Mutations in a minibinder against bacterial dihydrofolate reductase

The target was a bacterial dihydrofolate reductase: MSLETTSLVPIRCSVFMALSLDGFIARPDGGLDWLPQPEPGEDYGYTRFIETVDTVLMGRNTFDQVLTFPEYPYADQSVVVLTTRPLALPAHLAGKVQWMQGEPAQILARLAEQGARHVYVDGGETIRRFLRAGLIQDIILTHVPVLLGRGIPLFGDLDGEIPLEHVETVVYTRGLVQSRYRVLLKG

The starting binder was: MPRLTLRELMRLAREFVLDAKDPETRAEARRFLRRQMRRLSPRDRREFRRYLRFLAFQIALLSN

All structures and effects on binding described here were predicted by a model, and none was measured in the laboratory.

Design 1. L61Q replaced a leucine in the binder's third helix that rested against target Ile25. Predicted affinity was higher than for the starting binder, and this became the working design. Gln61 touched target Met17 and Ala18 and hydrogen-bonded to the backbone of Ala18 and Ile25. Its amide probably satisfied polar groups that leucine could not.

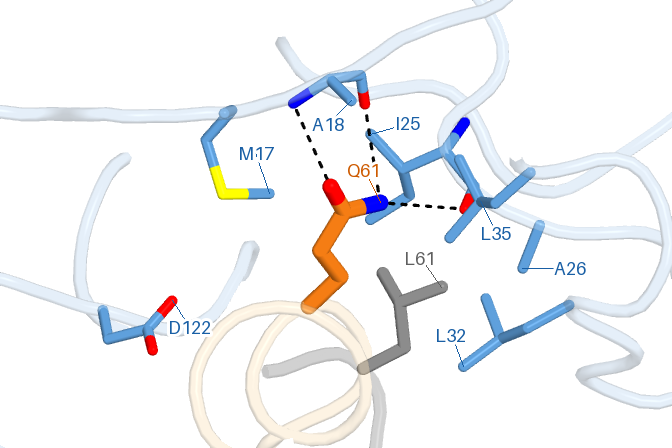
L61Q is shown near target Met17, Ala18 and Ile25, with the old side chain gray, the new one orange and target residues blue. Only one of the repeated predictions is pictured each time, with dashes for its possible hydrogen bonds; the text counts only contacts that most of the models share.

Design 2. M10K/F54M changed binder Met10 in helix 1, which touched target Pro38 and Pro40, and Phe54 in helix 3, which met target Pro38, Asp43, Tyr44 and Tyr46. Predicted affinity was far lower, and the pair was dropped. Lys10 found no steady partner, Met54 lost Tyr44, and binder Leu6 and Arg7 lost their contacts. Poorer nonpolar packing may have loosened helix 1 from this proline-rich loop.

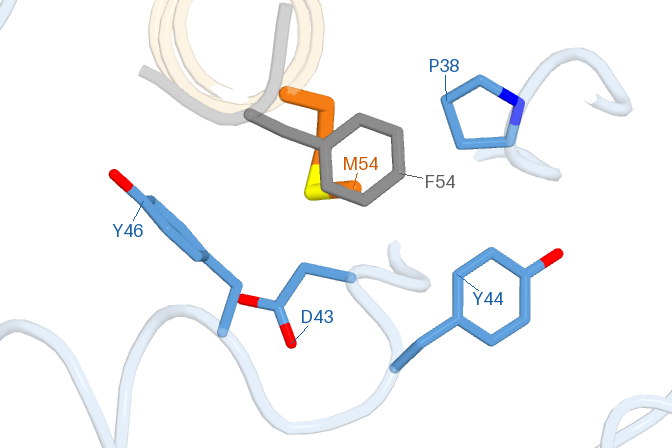
F54M is shown with target Pro38, Asp43, Tyr44 and Tyr46.

Design 3. F48Y/R50Q altered helix 3, where Phe48 grazed target Pro70 and Arg50 lay against target Thr47. By the model, this design was less likely to bind, and it was set aside. Tyr48 remained peripheral, while Gln50 scarcely reached Thr47. Losing arginine's length or charge may have mattered, although neither mutation was tested alone.

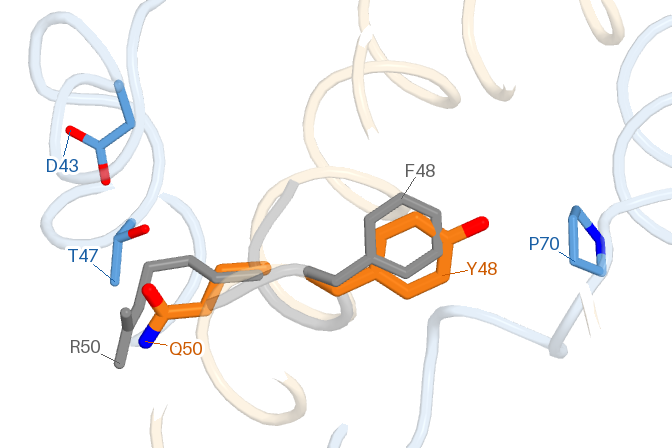
F48Y/R50Q is shown with target Asp43, Thr47 and Pro70.

Design 4. F57M/Q58L changed neighbors in helix 3. Phe57 touched target Phe16, Met17 and Tyr46, while Gln58 touched target Leu35 and hydrogen-bonded to the Pro36 backbone. The pair was expected to enhance affinity and joined L61Q in the working design. Met57 retained Phe16 and Tyr46, Leu58 made only marginal contact, and binder Arg53 gained target Ile50 and Tyr74. Flexible methionine may have let the helix settle better, but the contacts did not clearly explain the gain.

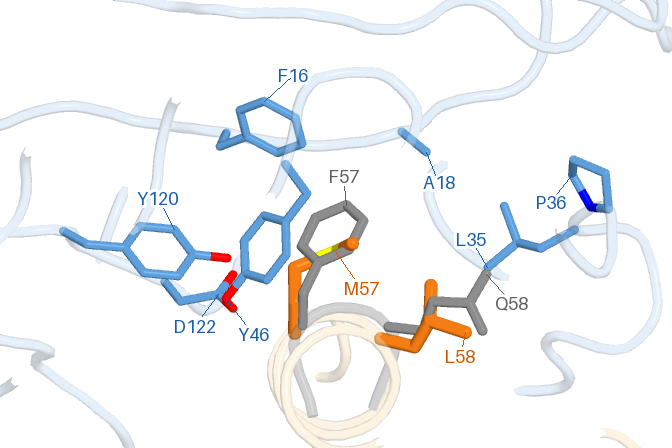
F57M/Q58L is shown with target Phe16, Leu35, Pro36 and Tyr46.

Design 5. M10N/R53Y replaced binder Met10, beside target Pro40, and Arg53 of helix 3, which lay along target Ile50 and Tyr74. Predicted affinity was lower, so neither mutation was kept. Tyr53 hydrogen-bonded to the backbone of target Pro73 and Ala75, but Asn10 made little contact and binder Phe54 lost target Tyr46. The lost packing plausibly outweighed the new bonds.

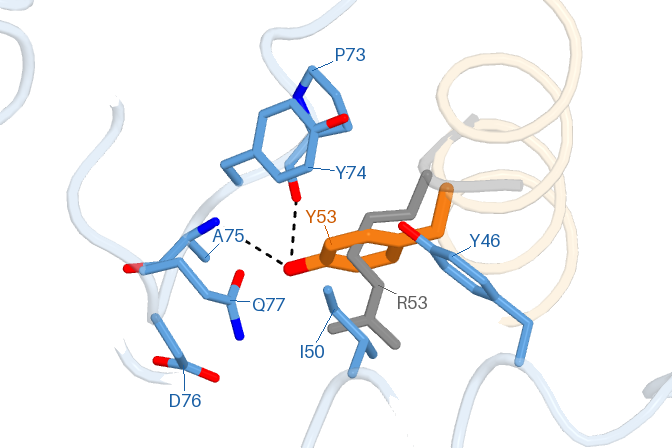
R53Y is shown with target Tyr46, Ile50, Pro73, Tyr74 and Ala75.

Design 6. V17I/N64G changed Val17 in helix 1, which contacted target Gln65 and Phe69, and the binder's terminal Asn64, which touched target Gly59 and Asn61 and hydrogen-bonded to Thr62. Predicted affinity was about the same, and the working design stood. Ile17 preserved valine's contacts, whereas Gly64 only brushed target Glu125, suggesting that the terminal side chain contributed little.

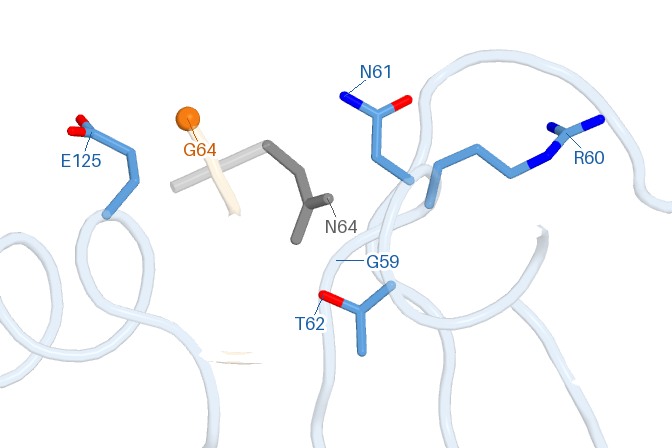
N64G is shown with target Gly59, Asn61, Thr62 and Glu125.

Design 7. Y51F/L55I altered helix 3, where Tyr51 touched target Pro38 and hydrogen-bonded to Gln37, and Leu55 met target Phe69. The mutations were expected to reduce affinity and were discarded. Both positions kept their packing partners, but the hydrogen bond vanished and binder Arg53 lost target Ile50 and Tyr74. Isoleucine branches close to the backbone and may have shifted the helix.

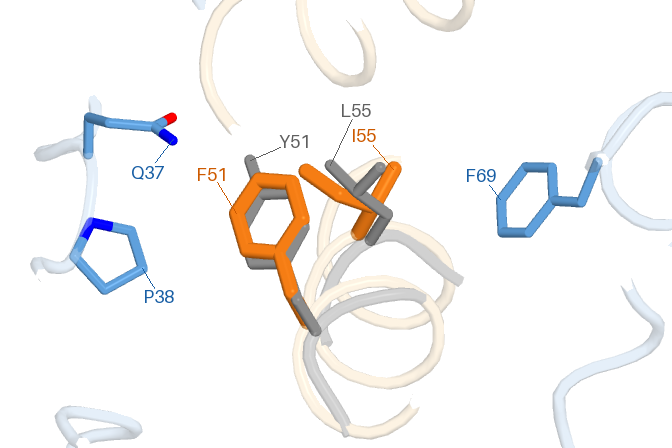
Y51F/L55I is shown with target Gln37, Pro38 and Phe69.

Design 8. R7K/L55W replaced Arg7 in helix 1, which formed a salt bridge with target Glu39 and touched Pro40, and binder Leu55, next to target Phe69. The model made this design far less likely to bind, and it was dropped. Lys7 preserved arginine's contacts, but Trp55 left Phe69 and binder Arg14 lost its bond to target Gln37. Tryptophan was probably too bulky for leucine's place.

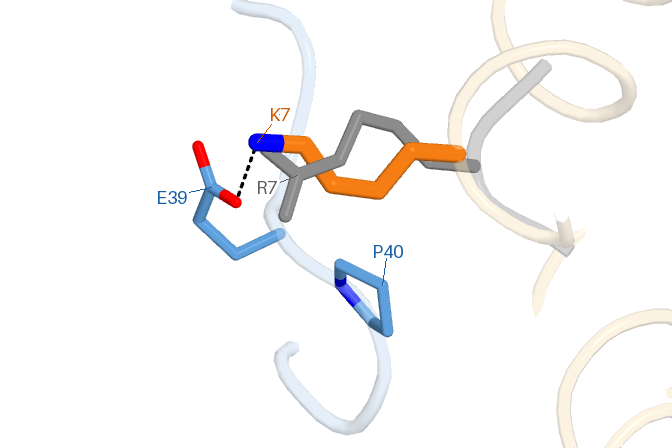
R7K is shown with target Glu39 and Pro40.

Design 9. R7Y/F54S changed binder Arg7, the partner of target Glu39, and binder Phe54, which sat against target Pro38, Tyr44 and Tyr46. Predicted affinity was lower, and the pair was rejected. Tyr7 touched the target loop but could not form a salt bridge, and Ser54 reached only Tyr46. Lost charge pairing and lost aromatic surface could each have contributed.

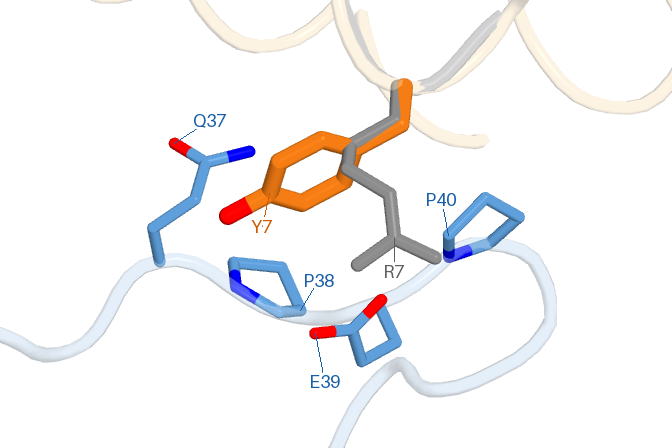
R7Y is shown with target Gln37, Glu39 and Pro40.

Design 10. L33Y/L55I replaced Leu33 in helix 2, against target Pro70, and binder Leu55, against target Phe69. A large reduction in affinity was expected, so the working design stayed. Both new residues kept those partners, although binder Arg53 lost target Ile50. The contacts did not explain so large a drop, but the recurrence of L55I suggested that leucine's shape mattered.

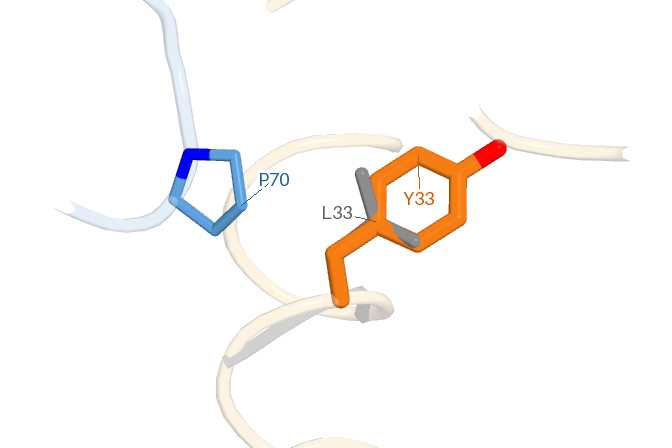
L33Y is shown with target Pro70.

Design 11. R34V/A56N changed Arg34 in helix 2, hydrogen-bonded to the target Pro70 backbone, and Ala56 in helix 3, nestled against target Phe69 and Tyr74. Predicted affinity was much lower, and neither mutation was retained. Val34 lost the backbone bond, Asn56 hydrogen-bonded to Tyr74, and binder Ile59 lost Phe69. A larger, polar residue may have crowded this aromatic patch.

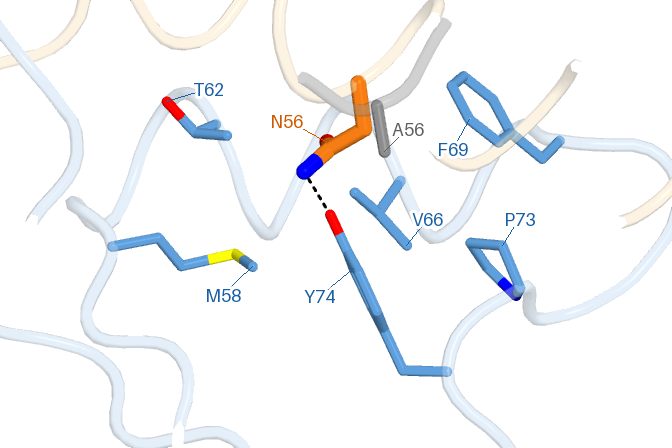
A56N is shown with target Val66, Phe69 and Tyr74.

Design 12. R30Q/Y51F replaced Arg30 in helix 2, which touched target Thr68 and bonded to the Phe69 backbone, and binder Tyr51, bonded to target Gln37. By the model, binding was about equally likely, and the pair was not adopted. Gln30 hydrogen-bonded to the backbone of target Leu67, Thr68 and Phe69, while Phe51 kept its packing. Either the tyrosine hydroxyl was dispensable or Gln30 compensated for its loss.

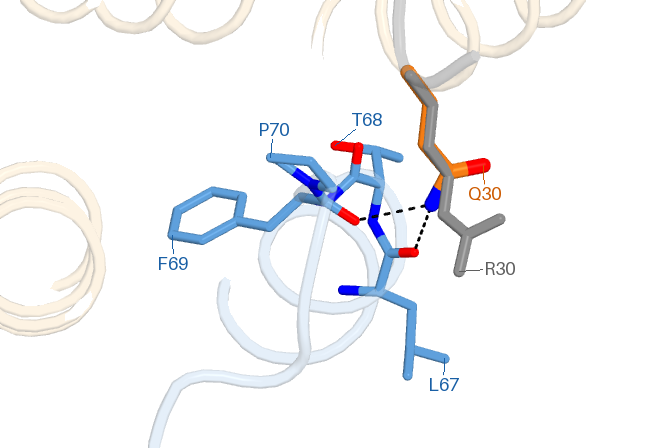
R30Q is shown with target Leu67, Thr68 and Phe69.

Design 13. L62Q/S63N altered the end of helix 3, where Leu62 touched target Gly30 and Leu32, and Ser63 skimmed target Gly124 and Glu125. Predicted affinity was higher, and both mutations entered the working design. Gln62 kept leucine's partners, while Asn63 hydrogen-bonded to target Thr62 and Gln65, although binder Val17 lost its backbone bond to Gln65. Asparagine's longer polar reach may have helped, but its effect was not isolated.

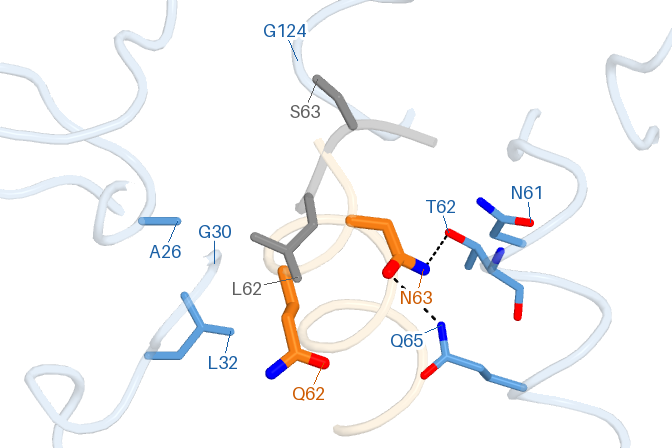
L62Q/S63N is shown with target Gly30, Leu32, Thr62 and Gln65.

Design 14. N64Q lengthened the binder's last residue, by then only loosely touching target Ile25, Gly124, Glu125 and Ile152. Predicted affinity was essentially unchanged, so asparagine stayed. Gln64 met Ile152, and its backbone hydrogen-bonded to that of Glu125. Contacts at a probably mobile chain end seemed to add little.

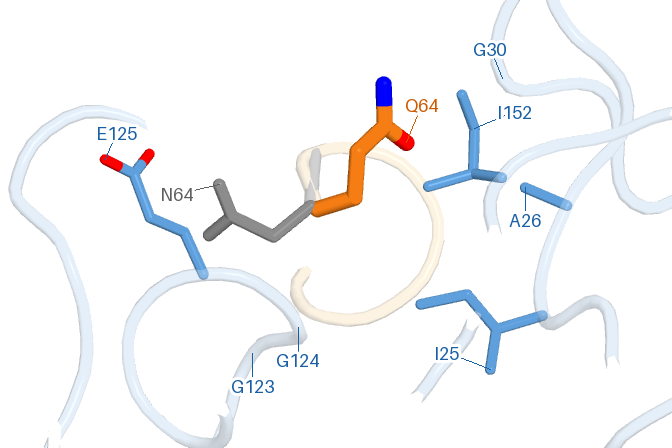
N64Q is shown with target Glu125 and Ile152.

Design 15. R14F/F54V replaced Arg14 in helix 1, which hydrogen-bonded to target Gln37 and the backbone of Leu32, Leu35 and Pro36, and binder Phe54, against target Pro38 and Tyr46. The pair was expected to reduce affinity and was dropped. Phe14 made only glancing contact, and Val54 lost Pro38. The loop's backbone carbonyls probably favored a hydrogen-bond donor, though the smaller valine may have shared the blame.

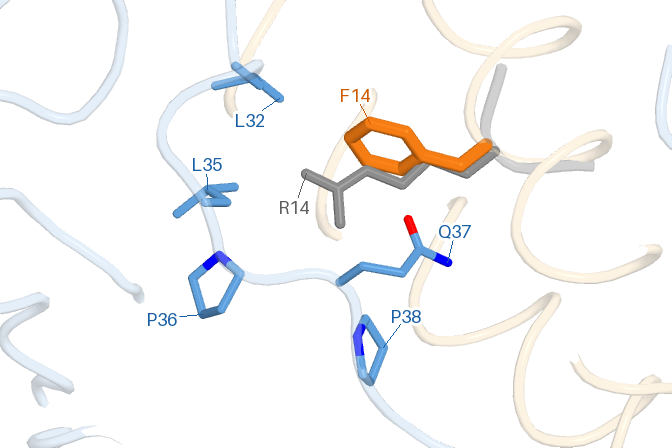
R14F is shown with target Leu32, Leu35, Pro36 and Gln37.

Design 16. V17P/L52F changed binder Val17, beside target Phe69, and Leu52 in helix 3, against target Phe69 and Pro70. Binding was far less likely by the model, and the design was rejected. Phe52 kept leucine's partners, but Pro17 had no lasting contact, and binder Arg14 lost its bonds to target Pro36 and Gln37. Proline, which lacks a backbone amide hydrogen, may have distorted helix 1.

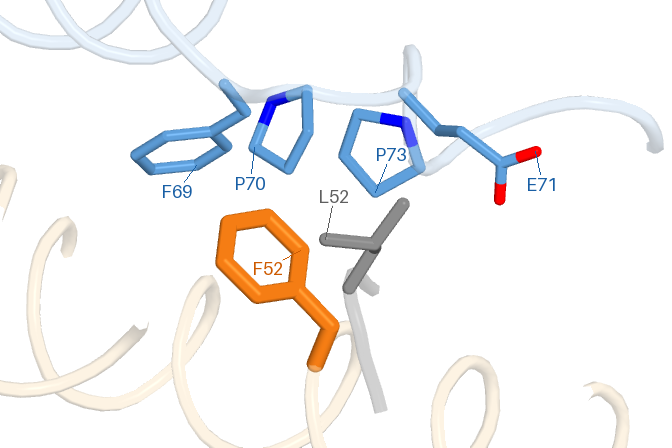
L52F is shown with target Phe69 and Pro70.

Design 17. M37F/M57I replaced Met37 in helix 2, touching target Pro70 and Glu71, and binder Met57, touching target Phe16 and Tyr46. Predicted affinity was lower, and both methionines stayed. Ile57 kept its partners, but Phe37 lost Pro70, binder Arg49 lost its salt bridge to Glu71 as binder Arg34 gained one, and binder Phe54 lost Tyr46. The stiffer side chains may have displaced their neighbors.

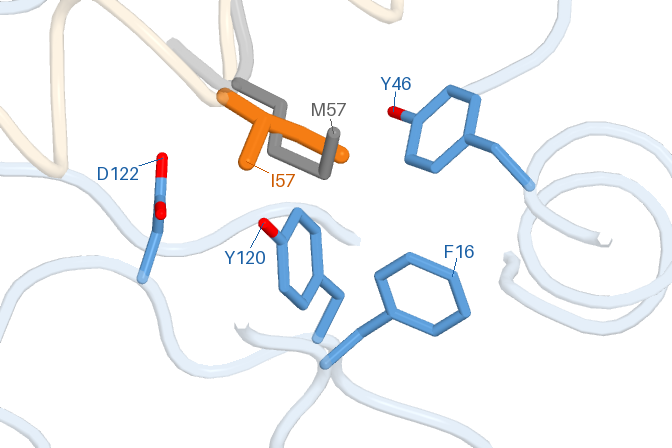
M57I is shown with target Phe16 and Tyr46.

The best was design 13, carrying F57M/Q58L/L61Q/L62Q/S63N, with a confidently modelled interface and far higher predicted affinity than the starting binder: MPRLTLRELMRLAREFVLDAKDPETRAEARRFLRRQMRRLSPRDRREFRRYLRFLAMLIAQQNN

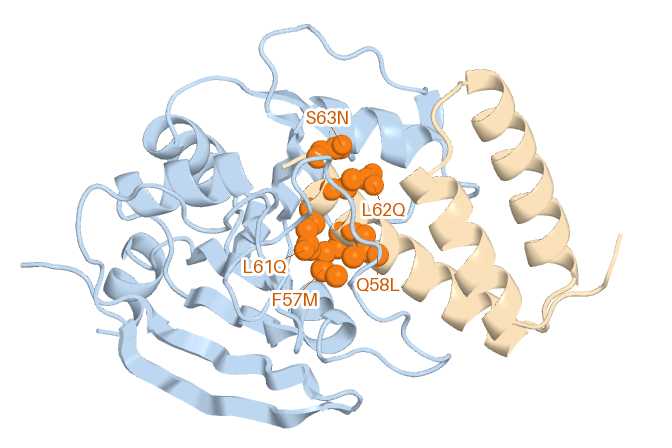
The final complex is shown with the target pale blue, the binder pale orange and the mutated side chains as orange spheres.

Against this target, the predictions favored nonpolar packing bordered by hydrogen bonds. Binder Val17, Leu33, Leu52, Leu55 and a small Ala56 covered target Phe69 and Pro70. Binder Met10 and an aromatic Phe54 covered target Pro40 and Pro38, and a flexible Met57 met target Phe16 and Tyr46. Around this core, binder Arg14, Arg30 and Arg34 bonded to the target backbone, while binder Arg7 and Arg49 paired with target Glu39 and Glu71. Amides were favored near the end of helix 3, most clearly Gln61, the only gain traced to a single mutation, and also Gln62 with Asn63. Binder position 64 was tolerant.

The predictions disfavored designs with polar residues at binder position 10, nonaromatic residues at 54, isoleucine or tryptophan at 55, asparagine at 56, phenylalanine at 14 or proline at 17. Each was tested alongside another mutation, so these cautions remain inferences.